How does a small protein grip a surface made mostly of loops, where acidic side chains crowd around a few aromatic rings? Carboxylates are content in water, while rings favor burial, and a binder has to accommodate both. That is the problem posed by this site on a YopX family protein from an unclassified Paenibacillus.

The target sequence: MSRQPKYRAWYKPLGVMIEPEKLEMINFEVKVLGVYLKMDGRGFHKLRLSDFELMLYTGVYDDPFNEDEVEIADGDIIRFECEDIGTVICEVKFQICEFLLISNSFPDGFMRLGEAAEFDREHSWIPFSQRLGNIYENPELFG

The starting design, a helical minibinder of 73 residues: GRQVTRSEIRKNPDFIFKEFQKQLKKQFGIDVVVKNQKDFQEALDSLSLSQARSIQRELKAALAEKLEKEEAQ

This is the structural model for those sequences.
């Protein structure tokens, strides 16, 4: 049985991030999101999908020795140690049907997420990685 | 040998802290107390990436050995 896709959503009109636990539903057929957001004297809203930037979670985690457990998502800005290159700061981007790590430090401008990740029988994760922020909340980190 | 998982690492913090303190002394002559996540992170941040990689390899190996002993019993 496949896992349900997990999203967070950036609400463009207010510039706020809706974390997965506040995202009640996504209806792609009628293009509406149900979100828990305190706005206009109410705590729940059905809003237009077009007002959001959706970010799919990758199923890949950061370094297991980090203090907090972080599952990496589309739009994240991460730092990790890359063999033969050194420390890389990159954007996680879902493009077409795969996740890419985008940085000018890579010869081709990107690395596929699967090339950076290890699998340990239970989870995939990137050794020596740490999430620094994301492109919506921290645009200054990546430029 | 036995590969440790992300979950196994995160479920054994006190063992990891003790072993990290030992490896800091053994590999680099660094004599610090590591009792909690803050101590761990501060010391880890002071290392080069090459040093951190070497220590984390040893941490995983030590945990694998510990788990193998527990599974044999």
């Amino acid at each position: 049985m496949s896992r349900q896709p997990k999203y967070r959503a950036w609400y463009k009109p207010l510039g706020v991030m809706i974390e997965p636990e506040k995202l009640e539903m996504i209806n792609f057929e009628v293009k509406v999101l149900g979100v828990y957001l305190k706005m206009d004297g109410r705590g729940f809203h059905k809003l237009r999908l077009s007002d959001f930037e959706l970010m799919l979670y990758t199923g890949v985690y950061d370094d297991p020795f980090n203090e907090d457990e972080v599952e990496i998502a589309d739009g994240d800005i991460i730092r990790f140690e890359c063999e033969d290159i050194g420390t890389v700061i990159c954007e996680v981007k879902f493009q077409i049907c795969e996740f890419l790590l985008i940085s000018n430090s890579f010869p081709d401008g990107f690395m596929r997420l699967g090339e950076a990740a290890e699998f340990d029988r239970e989870h995939s994760w990137i050794p020596f990685s740490q999430r620094l922020g994301n492109i919506y909340e921290n645009p200054e980190l990546f430029g | 040998g036995r590969q440790v998982t992300r979950s196994e690492i995160r479920k054994n913090p006190d063992f990891i802290f003790k072993e990290f303190q030992k490896q800091l002394k053994k590999q680099f002559g660094i004599d610090v107390v590591v009792k909690n996540q803050k101590d761990f992170q501060e010391a880890l941040d002071s290392l080069s990436l090459s040093q951190a990689r070497s220590i984390q390899r040893e941490l995983k190996a030590a945990l694998a050995e510990k788990l193998e002993k527990e599974e044999a019993q």

Every structure and outcome here is a computer prediction, untested at the bench. Each step makes one or more replacements in the current lead, which at first is the starting design.

Is the variant with S to T at position 7 a weaker or stronger partner for the target?

Prediction: stronger, it appears. This residue in the binder's first helix hydrogen bonds to target E122, and threonine keeps that bond while adding a methyl group. Elsewhere, binder Q3 gains a backbone hydrogen bond to target R121, and binder A52 meets target F128. The bulkier side chain may subtly reseat the binder. T7 joins the lead.

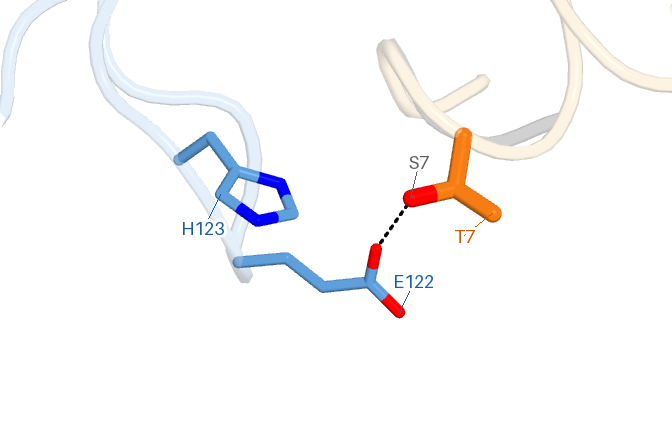
S to T at position 7 beside target E122 and H123, with the old side chain gray, the new one orange and target residues blue. In every panel, a dashed line is a polar contact in that particular model; the text counts only contacts that most of the models share.

Does I to R at position 9 hurt binding?

Prediction: yes, binding suffers badly. I9, also in the first helix, rests against target P64 and F65, and with arginine the model finds no convincing way to dock the binder. However acidic the wider site, this spot is nonpolar and probably ill suited to a long, charged side chain. I9 stays.

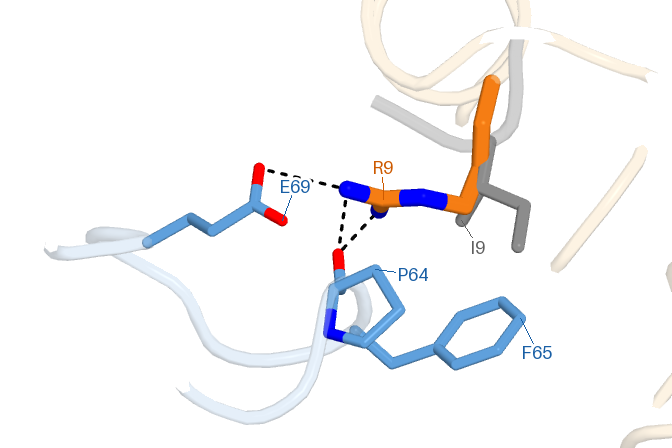
I to R at position 9, with target P64, F65 and E69.

If R to L at position 10 were the only change, would binding remain the same?

Prediction: no, it would fall sharply. From the first helix, R10 hydrogen bonds to the backbone of target P64, N66 and E67 and lies against P64 and E69. Leucine's side chain cannot donate hydrogen bonds, a likely reason why no reliable complex emerges. The lead is unchanged.

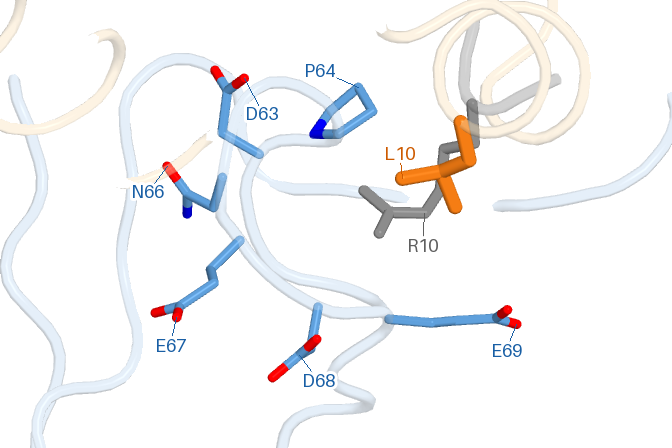
R to L at position 10, with target D63, P64 and N66 through E69.

Does Q to R at position 56 make a weaker or stronger partner?

Prediction: a stronger one. Q56, in the fourth helix, touches target F65 and F128. Arginine keeps both contacts and adds a salt bridge to target D63, while binder R53 gains one to target E83. Arginine seems well matched to this mixed patch, since it can lie along aromatic rings and still offer a charge to an acid. R56 is carried forward.

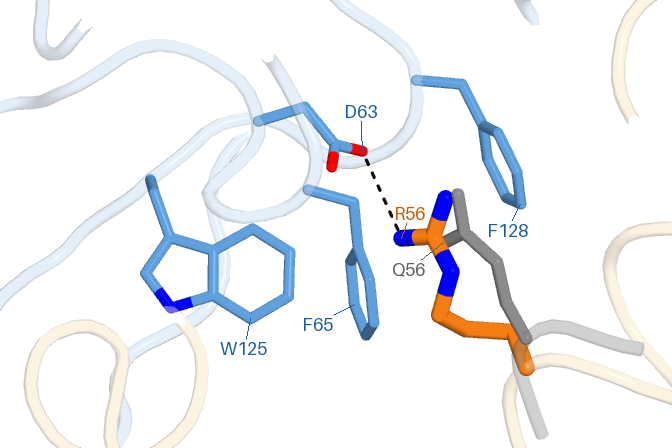
Q to R at position 56, with target D63, F65, W125 and F128.

Is there a binding penalty for M to stand in the second helix, through I to M at position 16?

Prediction: yes, binding weakens. Both side chains touch target F65, so the contacts alone do not explain the loss. Flexible methionine may make a less well-defined seat for the ring. The lead keeps I16.

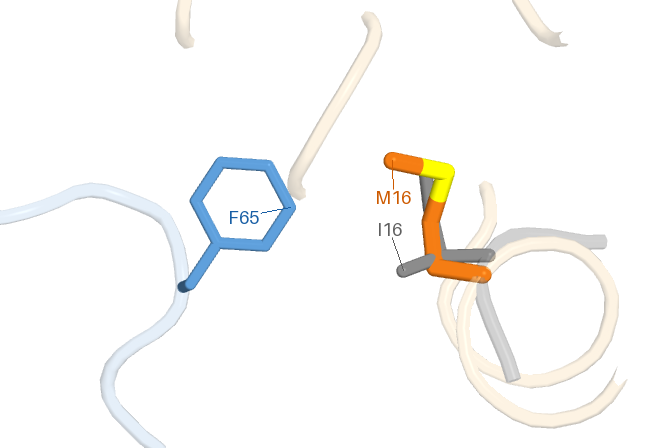
I to M at position 16, next to target F65.

Would binding hold steady with I to V at position 9, R to F at position 53 and K to R at position 60 together?

Prediction: no, it would drop a long way. V9 still touches target P64 and F65. In the fourth helix, R60 keeps lysine's salt bridge to target E118 and its contact with W125, and adds F65. F53 lies against target E81, E83 and F128 but cannot form a salt bridge, and binder R57 pairs with E83 instead. Binder L49 and A52 lose F128, and Q3 loses its bond to target R121. Blame cannot be assigned to one replacement, and none is kept.

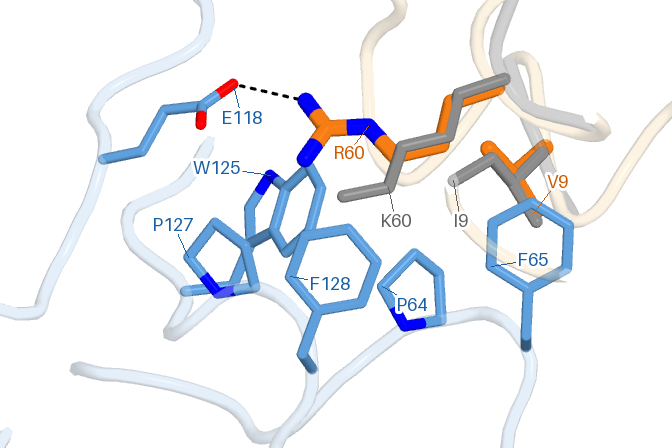
K to R at position 60 and I to V at position 9, with the old binder laid onto the new pose near target P64, F65, E118, W125, P127 and F128.

Is the binder a weaker or stronger partner with R to K at position 10?

Prediction: weaker, it appears. Lysine still bonds to the backbone of target P64 and N66, trading E67 for D68, but loses the contact with E69. Binder K60 picks up target F65, while Q3 lets go of target F119 and D120 and R53 loses its salt bridge to E83. Keeping the charge evidently does not guarantee the same fit. R10 stays in the lead.

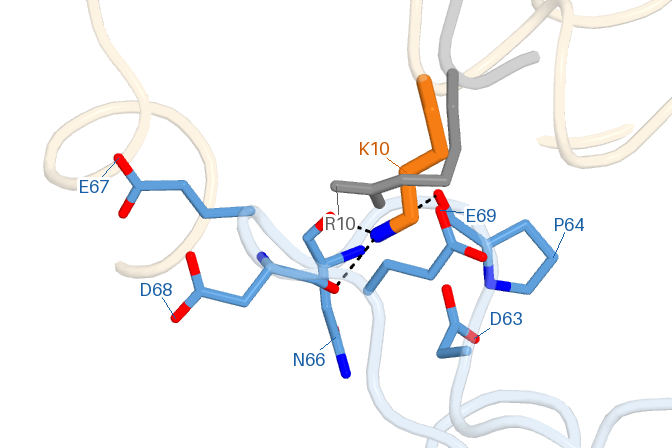
R to K at position 10, with target D63, P64 and N66 through E69.

Does combining I to E at position 16, A to L at position 52 and R to K at position 56 hurt binding?

Prediction: yes, severely, and no dependable pose is found. Glutamate puts a charge where isoleucine meets target F65, leucine adds bulk where alanine meets F128, and lysine removes the flat guanidinium that pairs with D63. Any of these could contribute. All three are dropped.

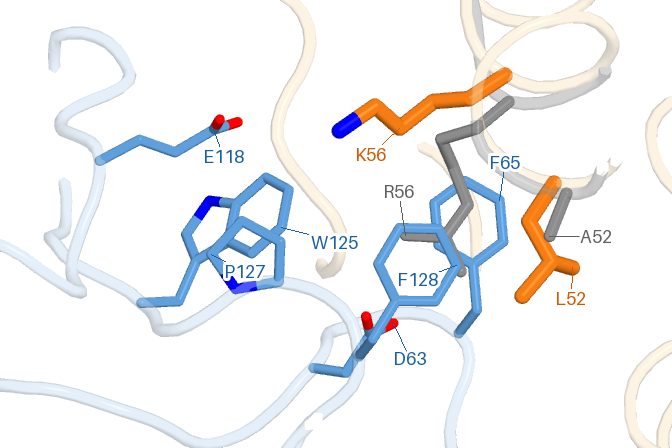
R to K at position 56 and A to L at position 52, laid onto the earlier pose near target D63, F65, E118, W125, P127 and F128.

With only R to N at position 53, would binding remain the same?

Prediction: no, it would decrease greatly. R53 both touches target F128 and forms a salt bridge with E83. Short, neutral asparagine retains only the ring contact, which suggests that reach and positive charge matter here. R53 remains.

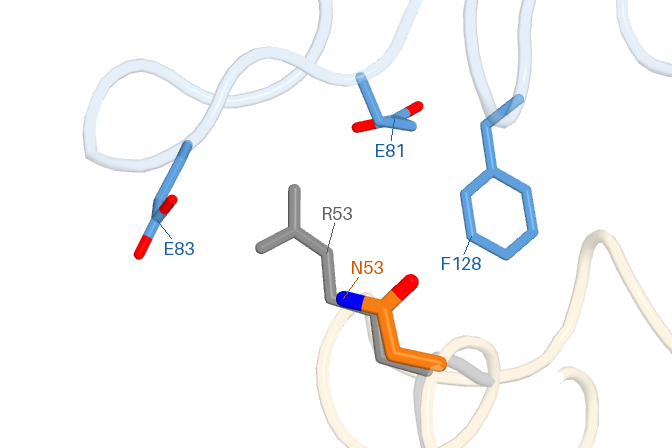
R to N at position 53, with target E81, E83 and F128.

Does I to V at position 16 give a weaker or stronger partner?

Prediction: apparently neither. Valine is one carbon smaller but still reaches target F65. Like isoleucine, it branches at the beta carbon, next to the backbone, which may preserve the shape the ring rests on. With no clear gain, I16 stays.

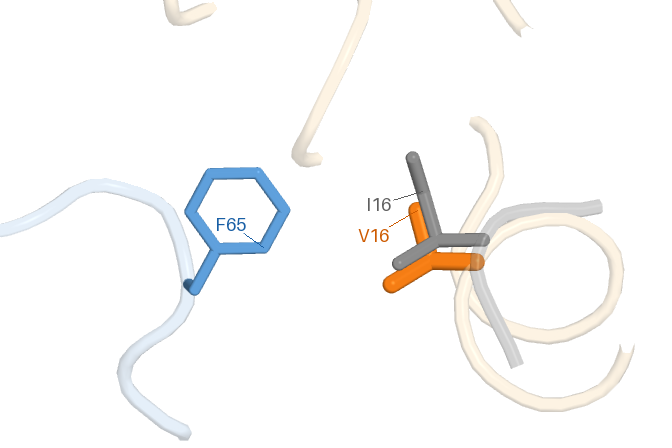
I to V at position 16, next to target F65.

Do R to K at position 10, L to I at position 59 and K to Y at position 60 together harm binding?

Prediction: no, they help. In the fourth helix, L59 only grazes target F65, whereas I59 sits against it. Y60 also meets F65, giving up lysine's salt bridge to target E118 and its contact with W125. K10 again bonds to the backbone of target P64, N66 and D68, and binder Q3 loses its hold on target F119, D120 and R121.

Since K10 alone is unfavorable, a fuller enclosure of F65 plausibly drives the gain, although neither I59 nor Y60 is tried separately. This variant, with all three replacements, becomes the current lead.

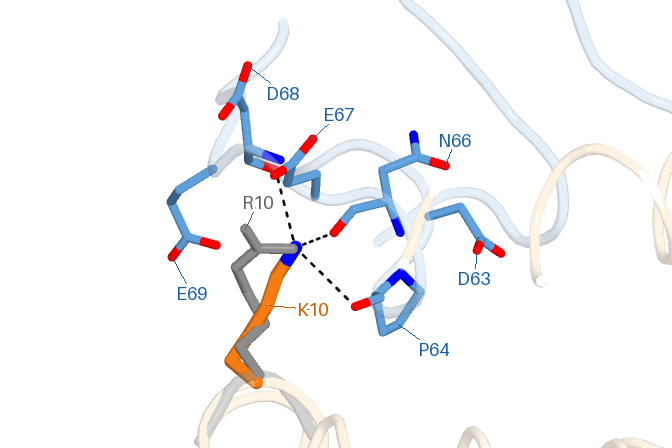
R to K at position 10, shown with target D63, P64 and N66 through E69.

If I to L at position 16 were the sole difference, would binding stay put?

Prediction: no, it would fall steeply. The contact with target F65 gives way to a complex the model cannot place with confidence. Leucine has the same atoms as isoleucine but branches one carbon farther out. Alongside methionine and valine, this suggests that beta branching counts for more than greasiness alone, whether against the ring or within the binder's own fold. I16 is retained.

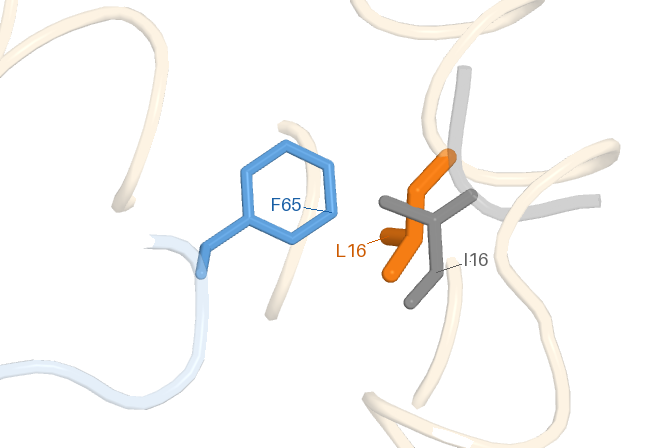
I to L at position 16, next to target F65.

Is a variant with E to A at position 8, I to A at position 16 and Y to L at position 60 a weaker or stronger partner?

Prediction: much weaker, with no trustworthy pose. E8, in the first helix, has no lasting target contact in the lead, but I16 and Y60 both touch target F65. Shrinking both may leave the ring poorly covered, though the three effects cannot be separated. The lead stands.

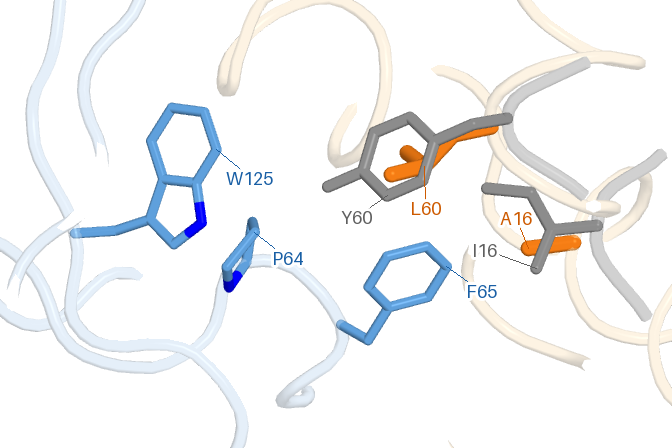
Y to L at position 60 and I to A at position 16, with target P64, F65 and W125.

Now that the lead contains K10, I59 and Y60, does I to V at position 16 hurt binding?

Prediction: no, it is essentially neutral. Valine again maintains the contact with target F65, consistent with a preference for beta branching in both backgrounds. The lead keeps isoleucine.

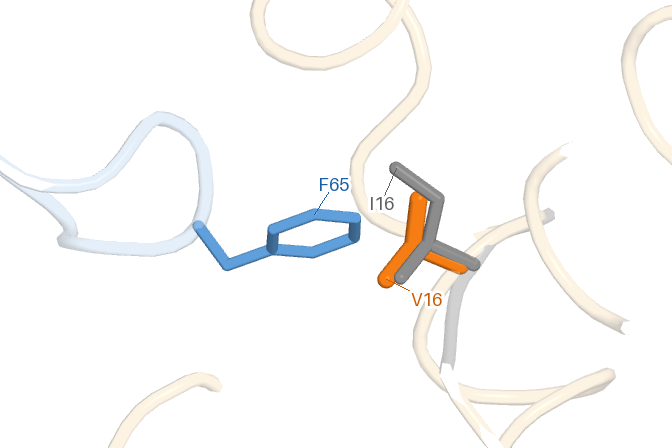
I to V at position 16, beside target F65.

In this same lead, would binding be unchanged by R to N at position 53?

Prediction: no, it would decline sharply. Arginine pairs with target E83 and leans on F128, while the asparagine variant this time has no credible docked arrangement. The added contacts around F65 apparently cannot make up for losing this long, charged side chain. R53 stays.

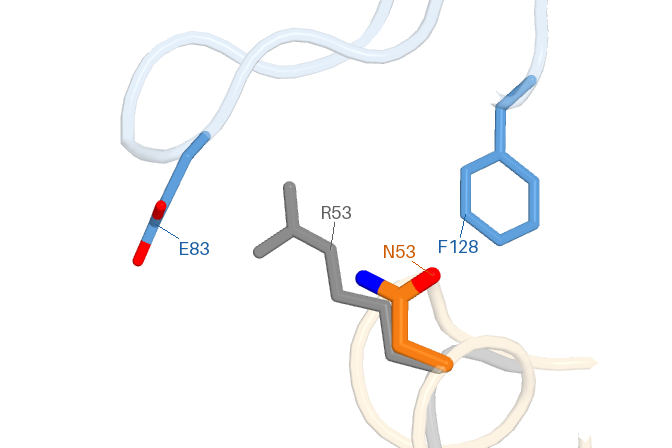
R to N at position 53, laid onto the earlier pose beside target E83 and F128.

Do R to L at position 6, V to F at position 33 and R to F at position 53 make a weaker or stronger partner?

Prediction: a far weaker one, whose placement is uncertain. R6, in the first helix, touches target Y61, P64, H123 and W125, forms salt bridges with D62 and E69, and hydrogen bonds to the D62 backbone. Leucine cannot reproduce those polar links, and F53 cannot pair with target E83. V33, in a loop, has no steady target contact, though extra bulk could disturb the binder itself. The causes are entangled, and none of the replacements is kept.

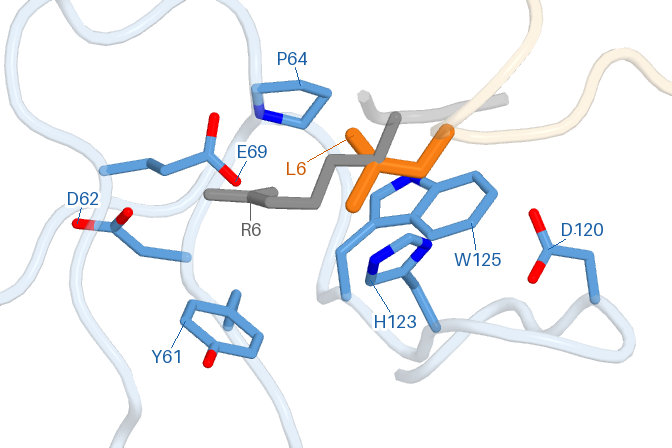
R to L at position 6, with target Y61, D62, P64, E69, D120, H123 and W125.

The best design overall carries T7, K10, R56, I59 and Y60. It is predicted to be a far better partner than the starting design, with a confidently modelled interface.

Its sequence: GRQVTRTEIKKNPDFIFKEFQKQLKKQFGIDVVVKNQKDFQEALDSLSLSQARSIRREIYAALAEKLEKEEAQ

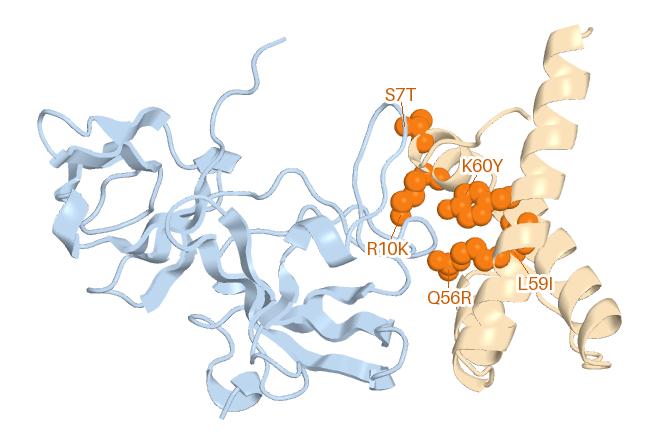
The final complex, with the target pale blue, the binder pale orange and side chains that differ from the start as orange spheres.

So what does this target want? The predictions favor a close-fitting nonpolar cradle for target F65, built from binder I9, I16, F40, I59 and Y60, with Q37 bonding to the F65 backbone. Position 16 does best with beta-branched isoleucine or valine. Target F128 forms a second patch, covered by binder L49, A52, R53 and R56.

Around these rings, the predictions favor long, positive side chains: binder R53 for target E83, R56 for D63, and R6 for D62 and E69, although R6 is never varied alone. Position 10 wants a donor that reaches the target's loop backbone, with arginine ahead in the direct comparison and lysine workable alongside I59 and Y60. Threonine is preferred to serine at position 7, facing target E122.

The predictions argue against arginine at position 9, leucine at 10, leucine or methionine at 16, and asparagine at 53. They favor positive charge where it can reach an acid or the loop backbone, and carefully shaped nonpolar side chains around F65.